The starting design is a nanobody modelled against a DUF2384 domain-containing protein from Bacillota. It sits on the target through its CDR2 and CDR3 loops and part of its framework. All structures and binding outcomes described here are computed, not measured.

Target sequence: MNNEELKHKIHSMASSTLTEEIYISPVGLLMKIGVLSAKDYEDWRCGRVPYLEKVCKANLRKLSFIMKELRAYALENQLKPSWTAYNRWGVKGKKIPLRFSKSGDALIEKAYATHYVANTANNVR

Starting nanobody: QWQLVESGGGLVQAGGSLRLSCTASGFTVSTHTMGWYRQTAGNEREWVAFILPDGGPLYADSVEGRFTISRDNAKNTVYLQMNSLKPEDTAVYYCAAGRRRRRRPGLLDYWGQGTPVTVSS

The predicted pose of the binder on its target:
Amino acid sequence: MNNEELKHKIHSMASSTLTEEIYISPVGLLMKIGVLSAKDYEDWRCGRVPYLEKVCKANLRKLSFIMKELRAYALENQLKPSWTAYNRWGVKGKKIPLRFSKSGDALIEKAYATHYVANTANNVR
Amino acid sequence: QWQLVESGGGLVQAGGSLRLSCTASGFTVSTHTMGWYRQTAGNEREWVAFILPDGGPLYADSVEGRFTISRDNAKNTVYLQMNSLKPEDTAVYYCAAGRRRRRRPGLLDYWGQGTPVTVSS
């Protein structure tokens, strides 16, 4: 799939997500476009893999492109960015943050954890 | 069958705090996106906060750092703790719920009746 086809797919899947939810998560998008399986997502949430990108069915260049296109879509559609922590499932008491990227770069980590929320009641019927 | 009941609104001075409650019946709050919207006269409802089924809270920029959304699964209740209140926070606050398995696109399926909050200067 070339970059133009991938761009179209990202925007289409983001729009489709907003028909089902009033927000888009980067992780949810990766699952919707087939880059991340439900099983690999669960393995990551339970801490069985060291970082999310390791189990994604795309190289790092493609993942970076997907993240960039999602941010572009969010800006074009006036979605509000909102960060939230992703913590390991099945750990009592303590919150153990999960890692998204191979590099661990703070900006990349923040980007994966940033959700894009539909802004007004006009997007809520 | 599904019902959301808000409480905890009132009059408070700027800088003060309030805690809003939203108790659900007919469904389990932990399996649904739950949230708060607010509305001032003559304006559309504005998103304030969500709490997602798989954990994380989300906040509008205007309330981040001041408001906290939380969930008590045993009481089937969602809370909005509002600290450092400003006159701009004056609104009717509505609790809302989305279905876990949506049948119609783009809908929050259920809304409470609203609880008014007034913040005086």

Residues are numbered sequentially along each chain, not by an antibody scheme. In CDR2, F50 rests on target I22 and V117, L52 meets target Y23, and P57 to Y59 run alongside target S82 and T84. CDR3 reaches target T19, E20, I22 and R125, while framework W47 and W111 cover target V117 and V124, respectively. Each candidate makes substitutions in the parent sequence, meaning the best nanobody so far, and is compared with it.

## Candidate 1

What happens when Y59W in CDR2 is paired with R102N in CDR3?

Result: The pair is predicted to be harmless but brings no gain, so the parent sequence stays. W59 keeps the backbone hydrogen bond that Y59 makes to target S82, a bond that needs no particular side chain. N102 gives up the arginine's contact with target E20, which suggests that this contact is dispensable here.

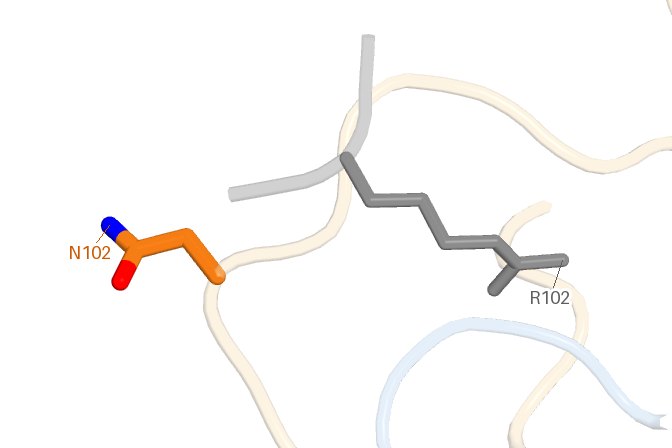
R102N with the old binder laid onto the new pose, in the close-up colours of gray for the old side chain, orange for the new and blue for target residues, though none is near enough to draw here. Only one of the repeated predictions is pictured each time, with dashes for its possible hydrogen bonds; the description keeps to bonds found in a majority of the models.

## Candidate 2

How does L108E, an acidic substitution in CDR3, fare?

Result: It is expected to reduce affinity and is dropped. L108 lies against target I22, whereas the variant cannot be placed reliably. A charged carboxylate is probably a poor partner for that hydrocarbon side chain.

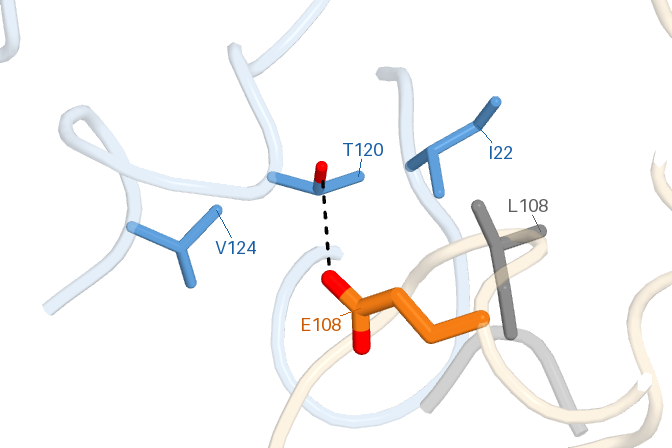
L108E with target I22, T120 and V124.

## Candidate 3

What does L52Y do in CDR2?

Result: Predicted binding is much weaker, and L52 stays. The leucine nestles against target Y23, but with tyrosine no dependable binding geometry emerges. The longer, rigid ring may not fit the same space.

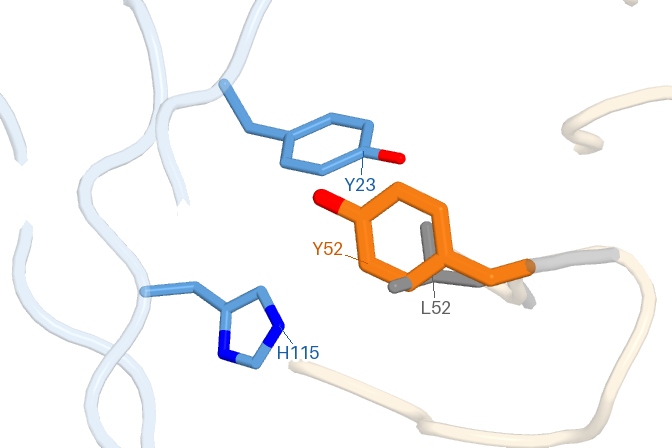
L52Y laid onto the parent's pose, with target Y23 and H115.

## Candidate 4

What about tryptophan at the same position, L52W?

Result: This is predicted to be highly damaging and is discarded. The leucine's contact with target Y23 again gives way to an uncertain pose. Both aromatic substitutions point to limited room at this position.

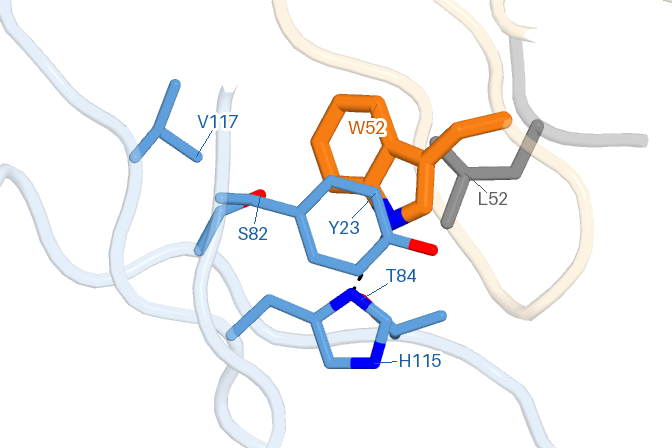
L52W with target Y23, S82, T84, H115 and V117.

## Candidate 5

How do T33F in CDR1 and P105N in CDR3 act together?

Result: They are predicted to diminish binding, and neither is kept. In the parent, T33 grazes target E21 and Y23, and P105 leans on target T19. The variant's placement is unclear. Added bulk or the loss of proline's rigidity could each be responsible.

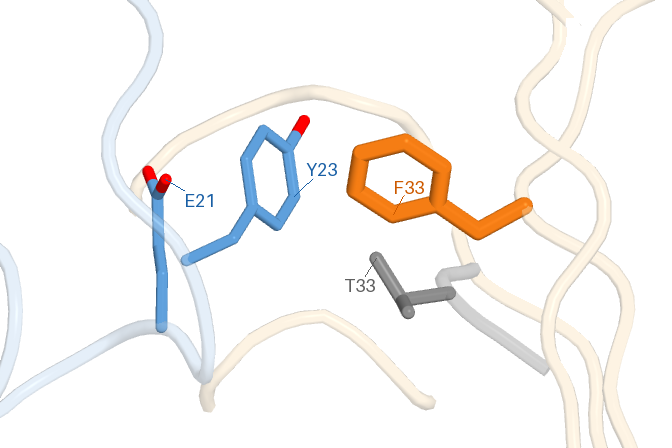
T33F beside target E21 and Y23.

## Candidate 6

What follows from L58G in CDR2 with L107D in CDR3?

Result: The pair is expected to reduce affinity sharply and is set aside. L58 spans target S82, T84 and H115, and L107 touches target R125. Glycine removes one side chain, aspartate makes the other charged, and no reliable pose remains. Lost packing is a likely cause, though its share at each site is unknown.

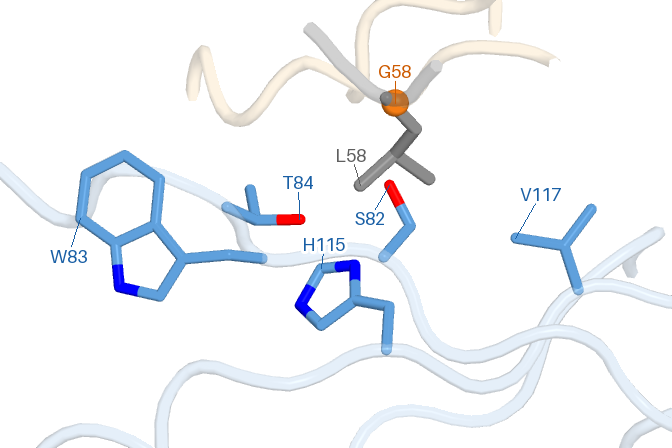
L58G with target S82, W83, T84, H115 and V117.

## Candidate 7

How does CDR3 respond to L107I plus L108E?

Result: The combination is predicted to be harmful, so both leucines remain. They contact target R125 and I22, respectively, while their replacements cannot be located with confidence. The outcome resembles that of L108E alone, so the glutamate may be enough to explain it.

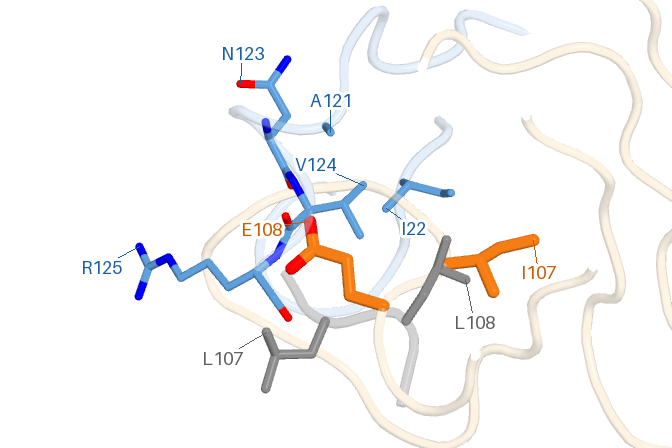
L107I and L108E laid onto the parent's pose, with target I22, A121, N123, V124 and R125.

## Candidate 8

What if CDR3 takes two glutamates, R102E and L108E?

Result: Predicted binding is far weaker, and the parent sequence stands. R102 and L108 meet target E20 and I22, but the variant has no trustworthy pose. The drop exceeds that of L108E alone, perhaps because E102 brings a negative charge near the acidic target E20.

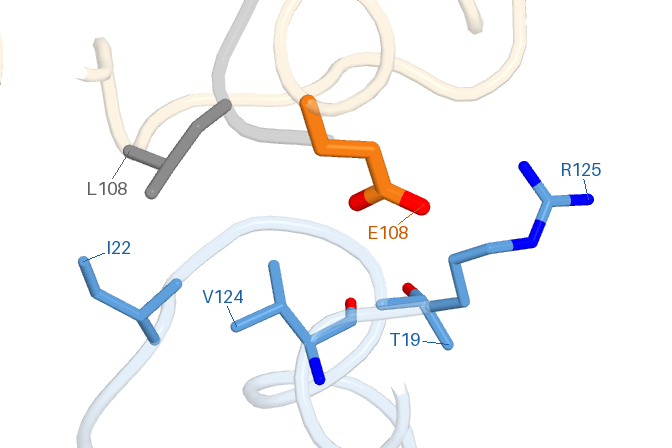
L108E with target T19, I22, V124 and R125.

## Candidate 9

What is the effect of L52T in CDR2 with R102H in CDR3?

Result: These substitutions are predicted to diminish binding and are not retained. The original residues touch target Y23 and E20, and the new contacts are uncertain. Threonine may be too short and polar to replace leucine against a ring, although a cost from histidine cannot be excluded.

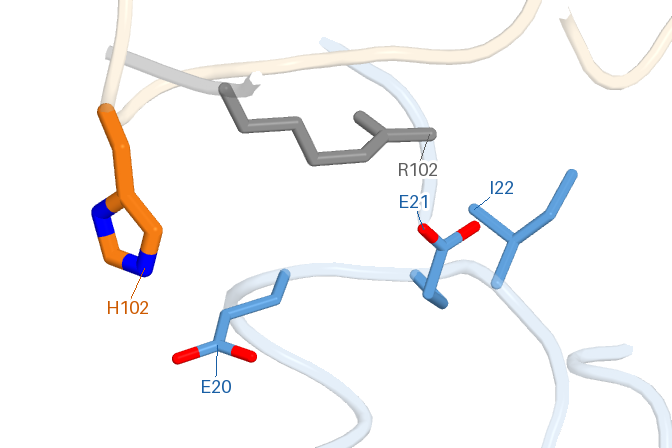
R102H laid onto the parent's pose, with target E20, E21 and I22.

## Candidate 10

Does shortening a CDR3 side chain with L107V change anything?

Result: It is predicted to be tolerated, with no clear gain, so L107 stays. Valine rests on target N122, where leucine rests on target R125. One contact with this target loop appears about as useful as the other.

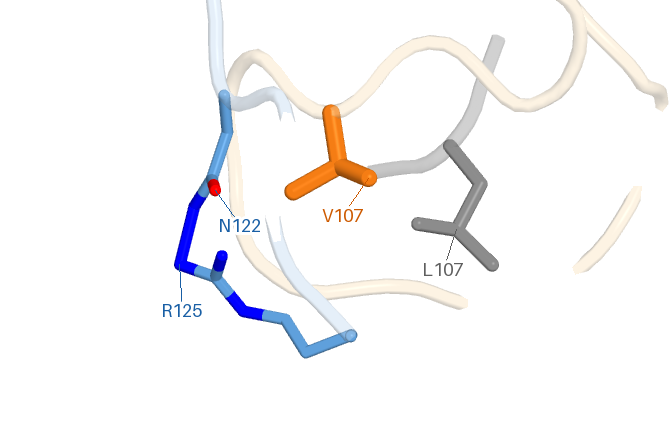
L107V with target N122 and R125.

## Candidate 11

How do Y59S in CDR2 and G106W in CDR3 fare?

Result: Together they are predicted to be very harmful, and both are dropped. Y59 bonds through its backbone to target S82, and G106 only brushes target L18 and N123. The variant finds no convincing position. Tryptophan might crowd the interface, or serine might support CDR2 less well.

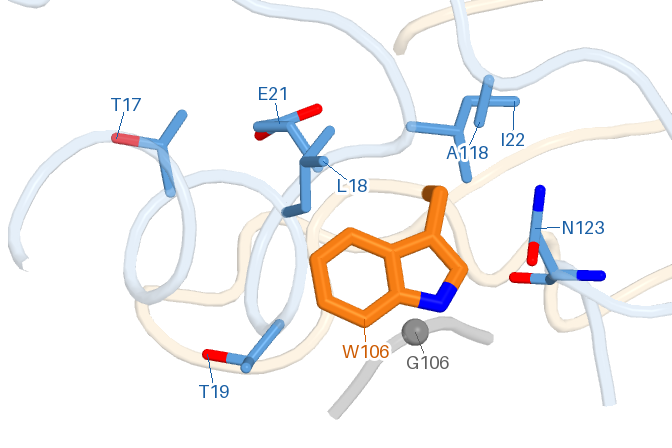
G106W laid onto the parent's pose, with target T17, L18, T19, E21, I22, A118 and N123.

## Candidate 12

What comes of exchanging one hydrophobic residue for another in CDR2, with F50I?

Result: Predicted binding is weaker, so F50 remains. Its ring covers target I22 and V117, while the isoleucine variant has no well-defined pose. A smaller, branched side chain may be unable to bridge the two.

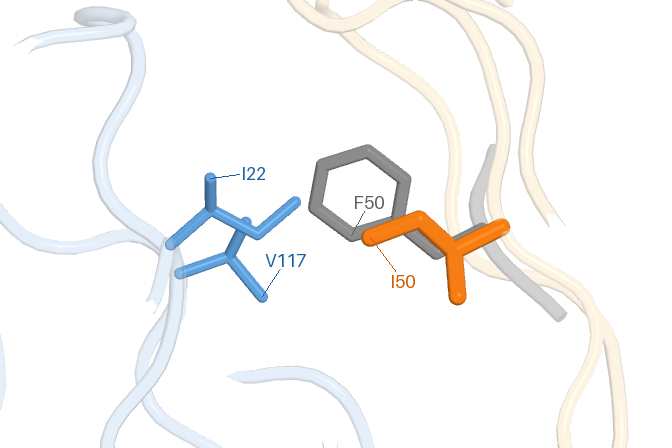
F50I with target I22 and V117.

## Candidate 13

What do the adjacent CDR2 substitutions P57N and L58F do?

Result: They are expected to reduce affinity and are left behind. P57 makes a backbone hydrogen bond to target T84, and L58 lies across target S82, T84 and H115. The new arrangement is uncertain. A looser backbone or a bulkier side chain could disturb this stretch.

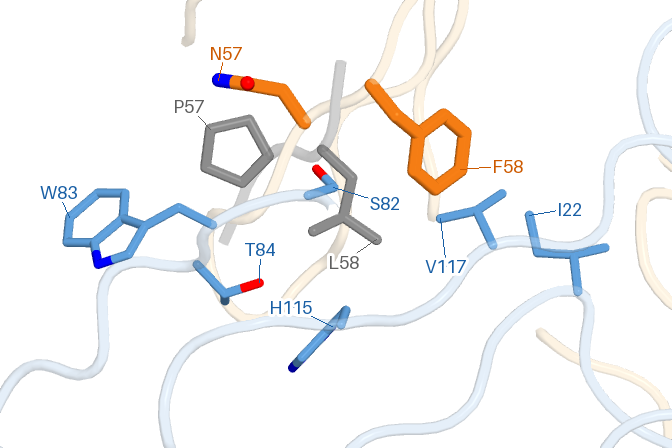
L58F and P57N with target I22, S82, W83, T84, H115 and V117.

## Candidate 14

How does D109L in CDR3 compare with the parent sequence?

Result: It is predicted to boost binding greatly, and this candidate becomes the parent sequence. D109 has no consistent target contact, whereas L109 settles against target I22 and A121. Replacing a charge with hydrocarbon plausibly lets this nonpolar patch be buried. Elsewhere, binder W47 gains contact with target K80 and binder L107 forms a backbone-to-backbone hydrogen bond with target T19, while binder D54 loses its hydrogen bond to target Y41.

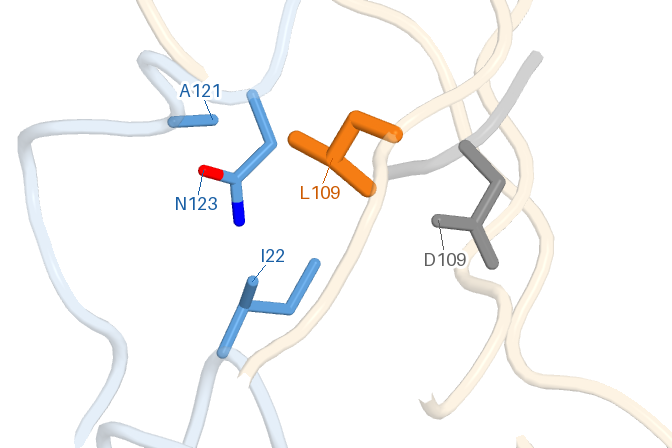
D109L with target I22, A121 and N123.

## Candidate 15

With L109 in place, what does G56R do in CDR2?

Result: It is predicted to be severely damaging, and G56 is retained. The glycine makes only glancing contact with target T84, and the arginine variant cannot be positioned reliably. The loop may need glycine's small size or its backbone freedom.

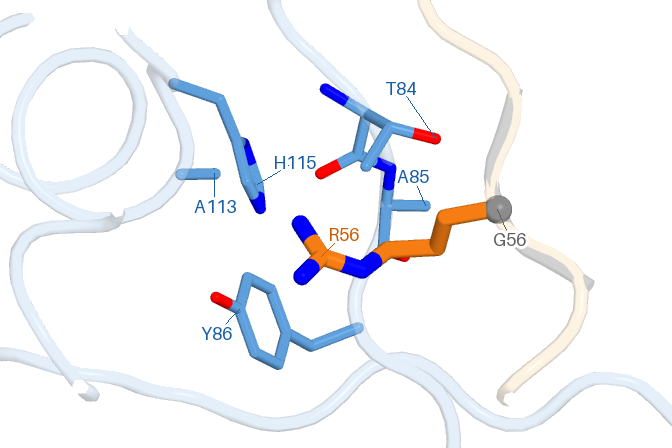
G56R laid onto the parent's pose, with target T84, A85, Y86, A113 and H115.

## Candidate 16

What happens when CDR3 loses one arginine and gains another, through R100A and L107R?

Result: The pair is predicted to be helpful, and both substitutions enter the parent sequence. Beforehand, R100 skims target E20, while L107 bonds to the backbone of target T19 and lies against target E20, E21 and I22. Neither new residue holds a steady target contact. Binder R103 now meets target E20 and binder L108 meets target I22, but binder G106 loses a backbone hydrogen bond with target T19. These mixed changes do not clearly explain the gain.

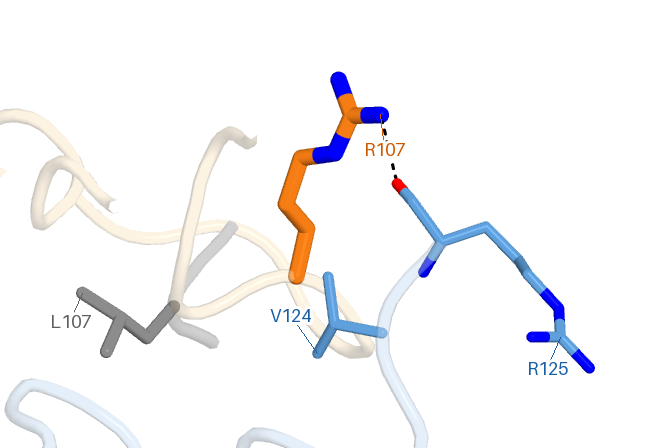
L107R with target V124 and R125, the old binder laid onto the new pose.

## Candidate 17

What do G98I and A100K bring to CDR3?

Result: They are expected to enhance affinity, and both are carried forward. Neither G98 nor A100 steadily touches the target, but I98 packs against target I22 and K100 against target E20. Isoleucine suits a nonpolar partner, and lysine may benefit from the nearby negative charge.

The pose also shifts. Binder Y37, G106 and R107 gain hydrogen bonds to the backbones of target T120, T19 and L18, respectively, while binder R103 leaves target E20 and binder L108 leaves target I22. The benefit cannot be assigned to either substitution alone.

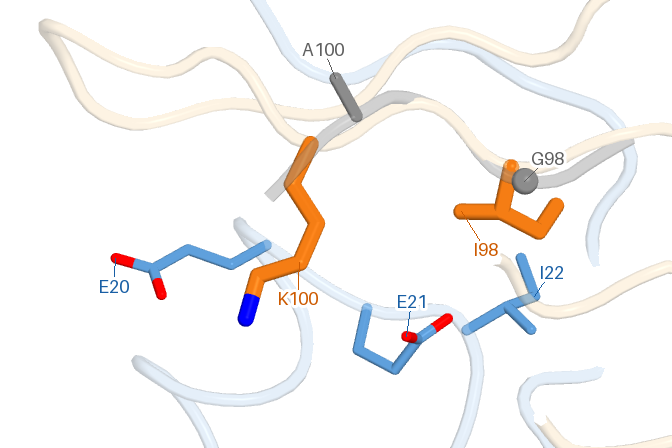
A100K and G98I with target E20, E21 and I22.

## Candidate 18

How does CDR2 respond to F50M with G56T?

Result: Predicted binding is much weaker, and neither is adopted. M50 keeps the phenylalanine's contacts with target I22 and V117 and adds target Y23, while T56 presses on target T84, which glycine hardly reaches. However, binder Y37 loses its hydrogen bond to target T120, and binder D54 loses a salt bridge with target R45. The extra local packing may come at the expense of the wider fit.

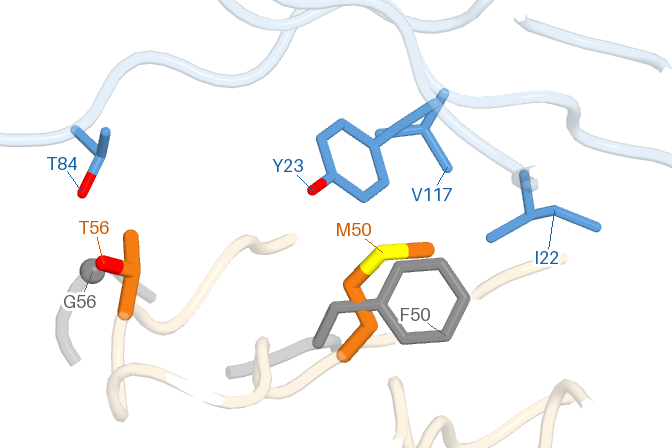
F50M and G56T with target I22, Y23, T84 and V117.

## What the predictions favor

The best design overall is candidate 17, whose predicted binding is far stronger than that of the start and whose interface is modelled with confidence. It carries G98I, R100K, L107R and D109L.

Final nanobody: QWQLVESGGGLVQAGGSLRLSCTASGFTVSTHTMGWYRQTAGNEREWVAFILPDGGPLYADSVEGRFTISRDNAKNTVYLQMNSLKPEDTAVYYCAAIRKRRRRPGRLLYWGQGTPVTVSS

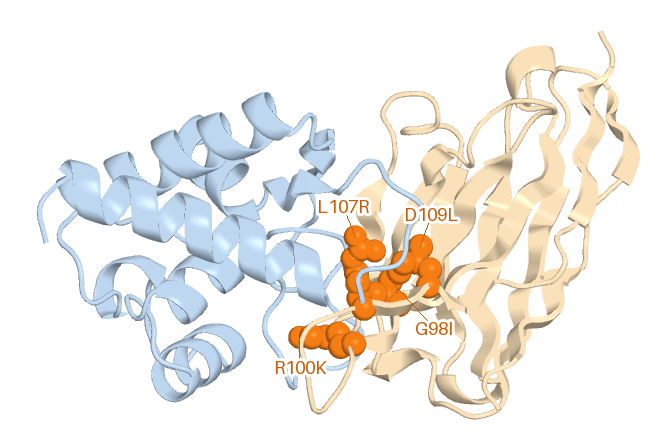
The whole final complex, with the target pale blue, the binder pale orange and the side chains that differ from the start as orange spheres.

The predictions favor hydrophobic cover for target I22, V117 and A121. Leucine at binder position 109 has the clearest support, joined by F50, I98 and framework W47 and W111. Around this patch, binder K100 and D54 face oppositely charged target E20 and R45. Binder R107 hydrogen bonds to the target backbone at L18, T19, E21, N122 and V124, although its contribution is never isolated.

In CDR2, the predictions favor phenylalanine at 50, leucine at 52 and glycine at 56, with P57 to Y59 holding their backbone bonds to target T84 and S82 and L58 packing alongside. They disfavor isoleucine at binder position 50, large aromatic rings at 52, arginine at 56 and glutamate at 108. Paired substitutions also suggest caution about resizing binder L58 or enlarging binder G106. Overall, the favored binder fits nonpolar side chains closely to the target while preserving the hydrogen bonds and charge pairs around them.